The target was the tyrosine-protein phosphatase domain of the putative phosphatase C15H7.3 from Caenorhabditis elegans.

Target sequence: TNVGGTFKQTDNFKTPMDSCPSFKNNMHKIRAPDCPIPEEKLVKLTNGPESFICAAKITVPDFNRTMILTQVPDLSSAPDIADFWRMIHQESIASVVIAVMPLEVTLQQILPLLSGTYSTYGKMFVNNKKVESAVGMTEYCLEIFPDGCSNSLLTTVYHLHNWRQKRGLEVVTDLVATMEKVMKVNDNTVLMSMNGTGRAGTMLTLFTAMLQVQKGKEVNAKETLASLRAERCGIVDNIDQFGTVHRSMACW

Starting minibinder sequence: RTKDEAVLSNIAIIFLQVLMAQALKKGVEKYTPDDWEDAFEEAYEVSSIEEARKLLKRVAKRLIDAGADAKQVNETYEQFEKLIEEFRKEVEQ

Here is the predicted structure of the unmutated complex.
């Protein structure tokens, strides 16, 4: 195998665009056009006006909860940010893992960062109940109140804030700890990065490998990634990110 | 790095994220992407209460000088200074 070659292009399953009509029709909202989402995998927003969100439901072996890969919404678009929170509520998401650098994404625009503060995104009232710190990760305990509902949804956002776009992660301690927390919660989960494919795909691959070990299966990370790429082609940007899976499994 | 150092670093990182959102909304351009990069690099290396306080104070001042909303920046600074002071009382008492 050509280790120095184009990792993404030579190892990628290619999803036909003809099977991705909603993705194809919404290219202006998409950050990773080379990673199309098959129509049957696309998250469909049904709790309000029809709208496209670049988010894919992924079947993770031995995980009987919802797993979603998504990109950061267009931060210049209030409706796009609102659609993100519509998805969180509609899918009853308990855990969101966001792998973006602070300079990459103005995170305050997506969620209230201070304990005791709140923001409203469309019809979703989002309250920050608690902020907890680790070395390379900040945990936000949020409460979501949809307009017209008496019940709230609790979701935890794990912000991995020291992981550069298009790069692997050298110190994996916080990533591993975060994936362990998500696995123990064992509930509906969103994995997010700028494009929703590189760092988010790396987290998905790691999570899947960890589940395989937990179930007593032999793990071949290359086969795990190939299986997941059949769900969403082109995930994991490069060998450095793939190496992060190996480093993380060794650390775990 | 200790948990206490991580908390101080994290307070600084969150402070910068809040101020950056304010600066973006106000259209501040004289505090450049390089300035933000330097500030975040320093925040990741904060290891003492004094370092945290110095960073917060310097960034707030420079943003106001760069055209940010002085009232909003000062209110944010005061809020985070209180967080640092509460942390100090817990650690040093």

All structures and binding outcomes described here were predicted computationally rather than measured.

The first step introduced Phe40→His + Phe80→Tyr into the binder, and in silico affinity declined sharply relative to the starting design. Phe40, in helix 2, had rested on target Pro102 and Leu103, and Phe80, in helix 4, on target Leu114. The binder docked differently, with His40 against Leu114 and Tyr80 against Pro102. Both mutations added polarity at nonpolar contacts, which may have disfavored the original arrangement.

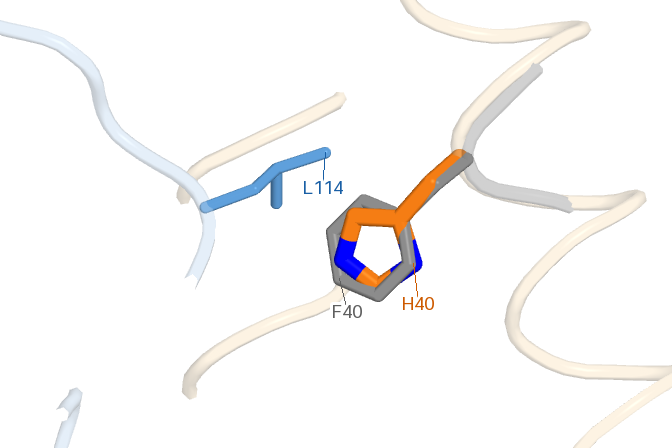
Phe40→His near target Leu114, with the old binder overlaid on the new pose (old side chain gray, new orange, target residues blue). Here and below, any dashes link polar atoms that lie close in one sampled model; a bond that most other predictions lack is treated as absent in the text.

In the second step, Ala21→Val + Trp36→Phe was predicted to hurt binding badly. Val21, in helix 1, kept alanine's contact with target Gln108 and added Thr106 and Gln109, but Phe36 only grazed target Leu103, which tryptophan had packed against. Binder Gln17 also lost target Leu113, although other helix 1 residues gained contacts. Reduced coverage of Leu103 or crowding by the branched valine could have been responsible.

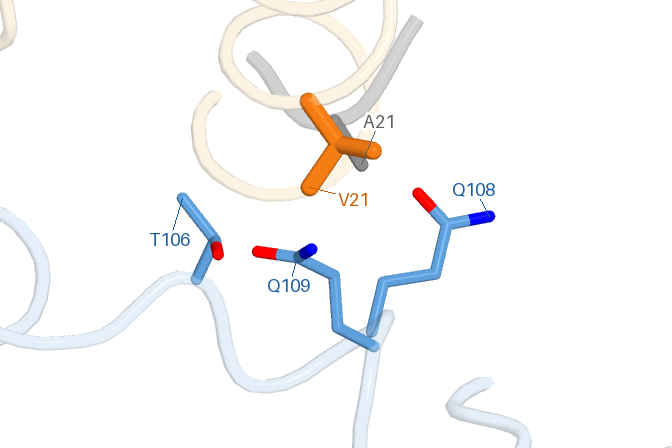
Ala21→Val beside target Thr106, Gln108 and Gln109.

With Asn10→Leu + Ile14→Phe, binding was expected to fall far below that of the current lead, still the starting design. These helix 1 positions had contacted target Ser133 and Thr138, respectively. The variant could not be placed reliably, so larger hydrophobic groups fitting poorly against these small polar residues remained only a possible explanation.

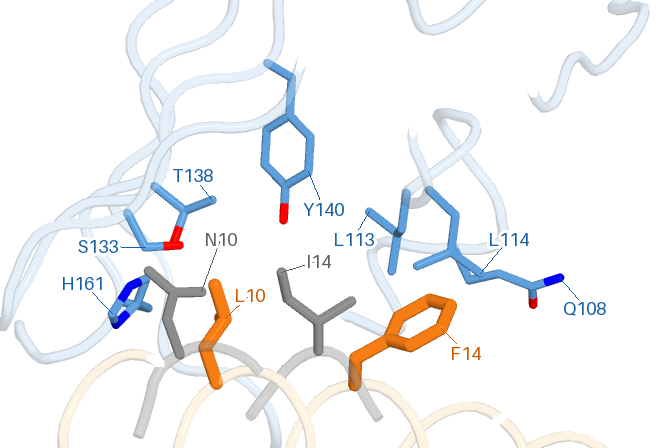
Asn10→Leu + Ile14→Phe with target residues including Ser133, Thr138 and His161.

Ala6→Gln + Gln17→Thr appeared to diminish predicted affinity greatly. Ala6 had sat against target Val135, whereas Gln6 found no stable partner. Gln17 had reached target Pro102 and Leu113, but in an altered pose the shorter Thr17 only brushed Leu113 and nearby residues. Helix 1 had probably lost support at both positions.

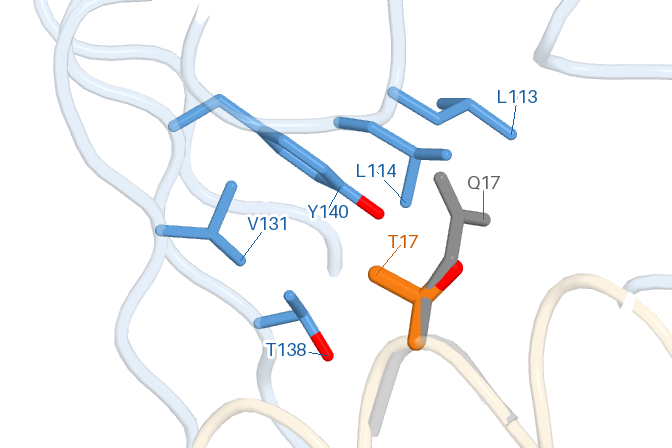
Gln17→Thr near target Leu113, Leu114, Val131, Thr138 and Tyr140, with the old binder overlaid on the new pose.

The next step, Ile14→Tyr + Phe40→Trp, was computed to rank far below the current lead. It enlarged the side chains facing target Thr138 and the Pro102–Leu103 loop, and no dependable binding mode emerged. As with Phe14, an aromatic ring may have been too bulky at position 14, although Trp40 could also have interfered.

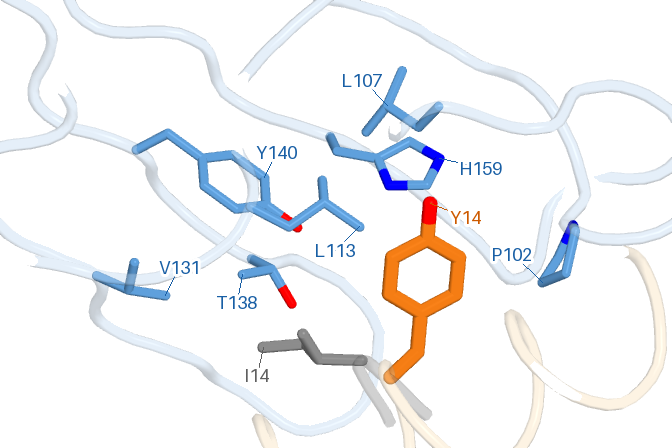
Ile14→Tyr among target residues including Leu113, Thr138 and Tyr140.

In silico, the affinity of Asn10→Tyr + Gln17→Phe + Tyr44→Leu dropped steeply. Aromatic rings replaced the amides facing target Ser133, Pro102 and Leu113. Leu44, in helix 2, lacked the hydroxyl with which tyrosine could hydrogen-bond to target His161 while lying against Asn162. The placement was again uncertain, and contacts could not identify the damaging mutation.

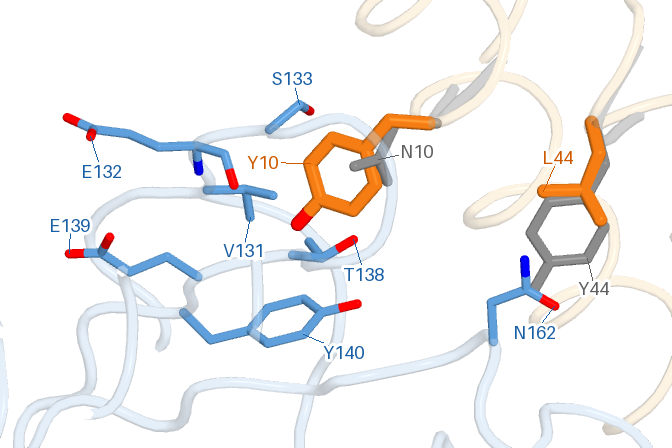
Asn10→Tyr + Tyr44→Leu near target Ser133, Thr138 and Asn162, with the variant overlaid on the earlier design's pose.

Pro33→Arg + Phe40→Leu was predicted to help binding, and this variant became the current lead. Leu40 preserved the packing on target Pro102 and Leu103, suggesting that the patch did not require an aromatic ring. Arg33 lightly touched Leu103, whereas proline had made no consistent contact. Removing proline may also have affected the start of helix 2, but the two mutations' contributions could not be separated.

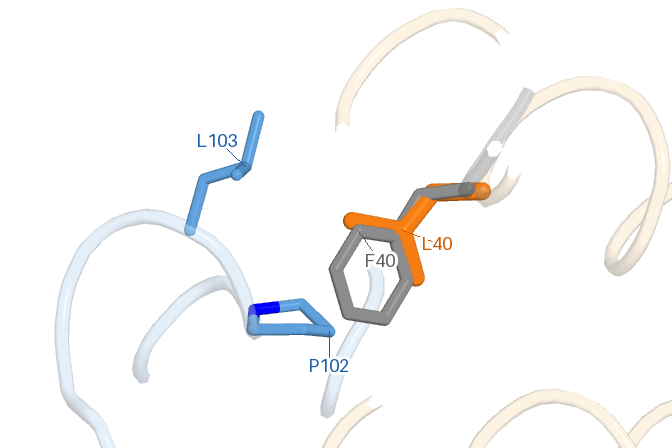
Phe40→Leu against target Pro102 and Leu103.

Once Gln17→Arg + Met20→Phe + Leu83→Thr was introduced, binding was expected to decrease substantially. In a changed pose, Arg17 left target Pro102, hydrogen-bonded to the Leu113 backbone and leaned on Val131. Phe20 lost methionine's contact with Pro102, and Thr83, at a previously uninvolved helix 4 position, merely skimmed target Leu103. The new hydrogen bond apparently did not compensate for the disrupted packing around Pro102.

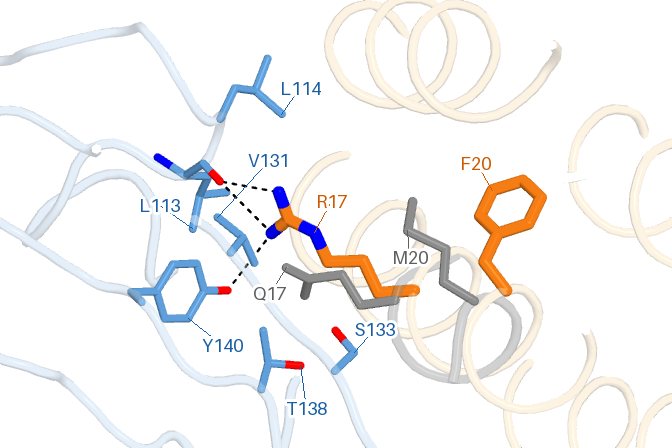
Gln17→Arg + Met20→Phe with target residues including Leu113 and Val131, the old binder overlaid on the new pose.

Leu24→Ile + Leu40→Tyr appeared to enhance predicted affinity, and both mutations were carried forward. Ile24, like leucine, made only marginal contact with target Thr106 and Gln109. Tyr40 retained target Pro102 and Leu103, offering them a broad ring face. Elsewhere, binder Gln17 gained hydrogen bonds to target Thr106 and the Leu107 backbone, and Val18 gained contact with target Gln108. The benefit may therefore have come indirectly, from better seating of helix 1.

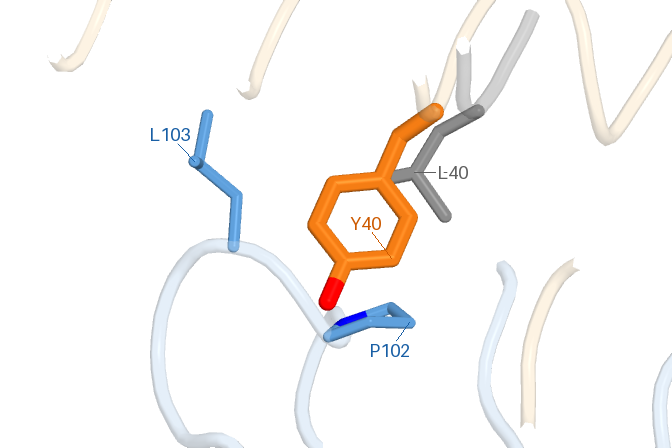
Leu40→Tyr against target Pro102 and Leu103.

Modelling placed Arg1→Met + Ile11→Thr + Val18→Ile above the current lead, which it replaced. Met1 gave the previously unengaged N-terminus a hydrophobic contact with target Val135, while position 11 stayed clear of the target. The larger Ile18 kept target Gln108 and exchanged Leu113 for Leu114. Binder Val7, Phe15 and Tyr44 gained packing on target Ser133, Leu114 and Met101, respectively, although Phe80 left Leu114 and Tyr44 lost its hydrogen bond to the His161 side chain. The added nonpolar packing plausibly outweighed these losses.

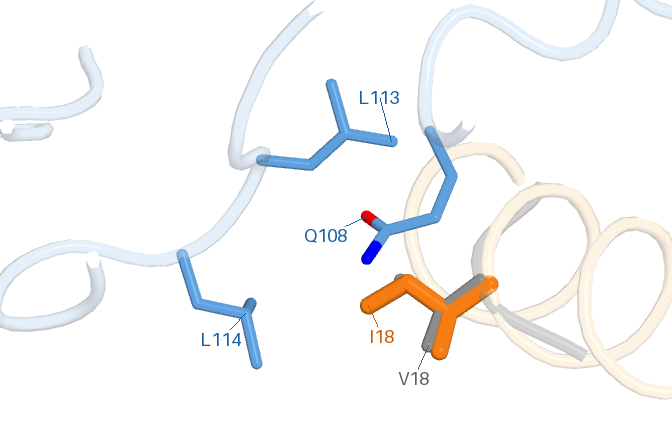
Val18→Ile beside target Gln108, Leu113 and Leu114.

For Asn10→Thr + Ile18→Arg, computed affinity declined markedly. In the current lead, Asn10 hydrogen-bonded to target Thr138 and His161 and to the backbone of Ala134 and Met137. Thr10 touched Ser133 and Thr138 but formed none of these bonds, while Arg18 kept isoleucine's partners, Gln108 and Leu114. Loss of the amide's network was the likelier cause, although a charge beside Leu114 may have added to the cost.

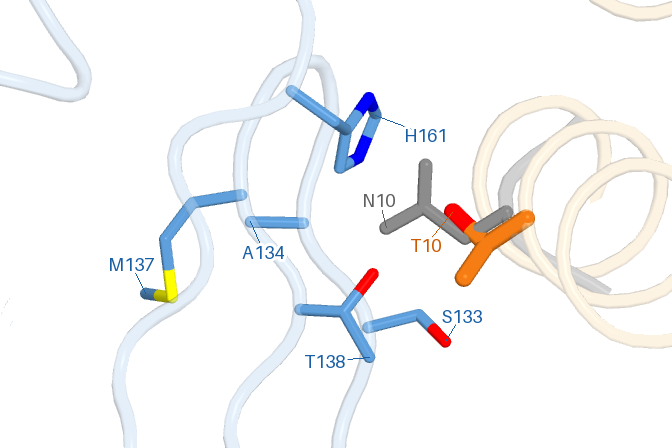
Asn10→Thr with target Ser133, Ala134, Met137, Thr138 and His161.

Lys3→Asp + Ile24→Thr + Tyr40→Gln was predicted to weaken binding considerably. Asp3 and Thr24 gave up faint contacts with target Ser133 and with Thr106 and Gln109, respectively. The binder repositioned, and Gln40 moved from target Pro102 and Leu103 to Leu114, as His40 had. This recurrence suggested that the loop needed a largely hydrophobic partner at position 40.

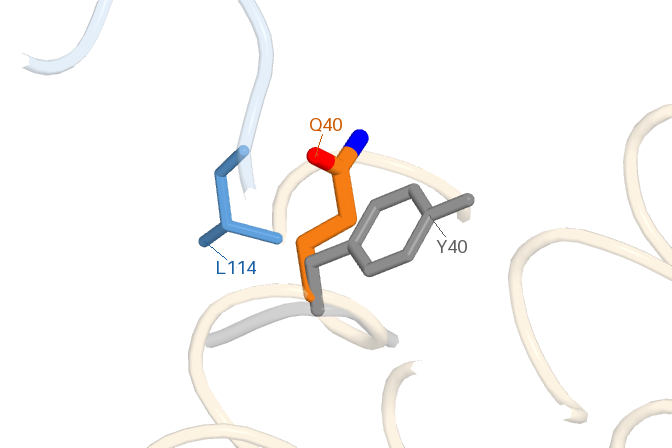
Tyr40→Gln near target Leu114, with the old binder overlaid on the new pose.

With Glu37→Met + Tyr44→Gly, binding was expected to stay about level with the current lead, which was retained. Met37 lay against target Leu103, as glutamate had. Gly44 gave up tyrosine's packing on target Met101, His161 and Asn162 and its hydrogen bond to the His161 backbone. Either those contacts contributed little or the more hydrophobic Met37 offset their loss.

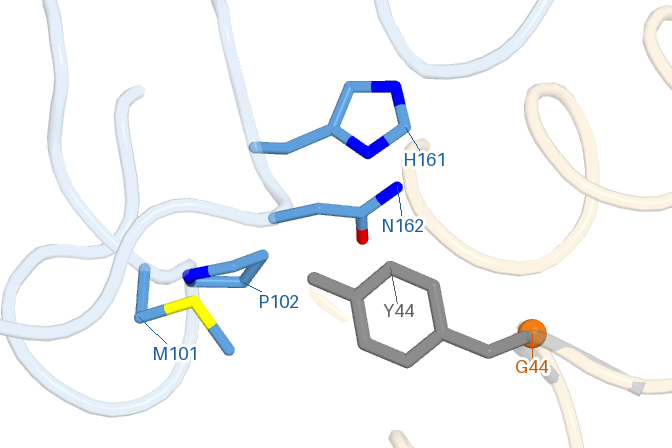
Tyr44→Gly near target Met101, Pro102, His161 and Asn162.

Asn10→Ile + Ile14→Leu appeared to reduce predicted affinity severely. Ile10 contacted target Ser133 and Thr138, but its hydrocarbon side chain could not reproduce asparagine's hydrogen bonds. Leu14 moved from target Leu113 to Tyr140, and binder Gln17 traded its Thr106 contacts for hydrogen bonds to the backbone of target Pro102 and Val105. The result again pointed to Asn10, though it did not isolate that position.

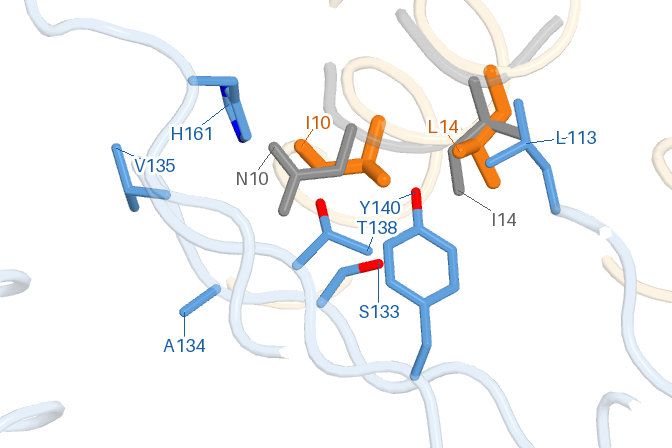
Asn10→Ile + Ile14→Leu with target residues including Leu113, Ser133, Thr138 and Tyr140.

The best design overall carried Arg1→Met + Ile11→Thr + Val18→Ile + Leu24→Ile + Pro33→Arg + Phe40→Tyr. It had a confidently modelled interface and was predicted to bind far better than the starting design.

Final sequence: MTKDEAVLSNTAIIFLQILMAQAIKKGVEKYTRDDWEDAYEEAYEVSSIEEARKLLKRVAKRLIDAGADAKQVNETYEQFEKLIEEFRKEVEQ

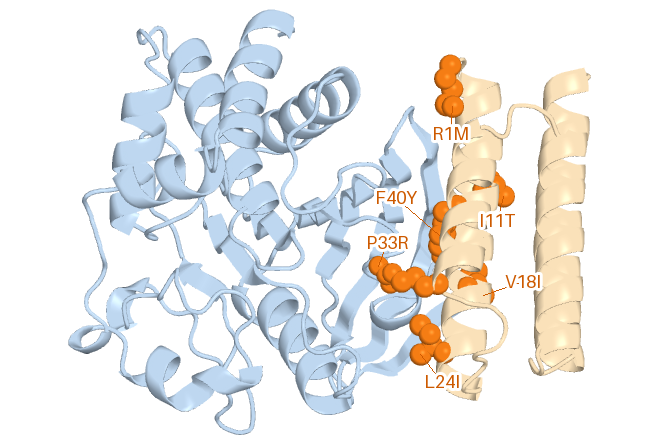
The final complex, with the target pale blue, the binder pale orange and side chains that differ from the start shown as orange spheres.

Overall, the predictions favored a binder with polar anchors set among closely fitting hydrophobic residues. On helix 1, they favored Asn10 for its hydrogen bonds around target Ala134–Thr138 and His161, and Gln17 for its reach to Pro102, Thr106, Leu107 and Leu113. Around these, Met1 and Ala6 covered target Val135, while Ile14, Phe15 and Ile18 covered Leu113 and Leu114, and the small Ala21 met Gln108. The target's Pro102–Leu103 loop was best served by tyrosine or leucine at binder position 40, with Met20, Arg33 and Glu37 also against Leu103. Tyr44 appeared dispensable, at least alongside Met37.

The predictions argued against replacing Asn10, Ile14 or Gln17, and against histidine, glutamine or tryptophan at position 40. Because every step combined mutations, these preferences remained inferences, best supported where different substitutions at one position gave the same outcome.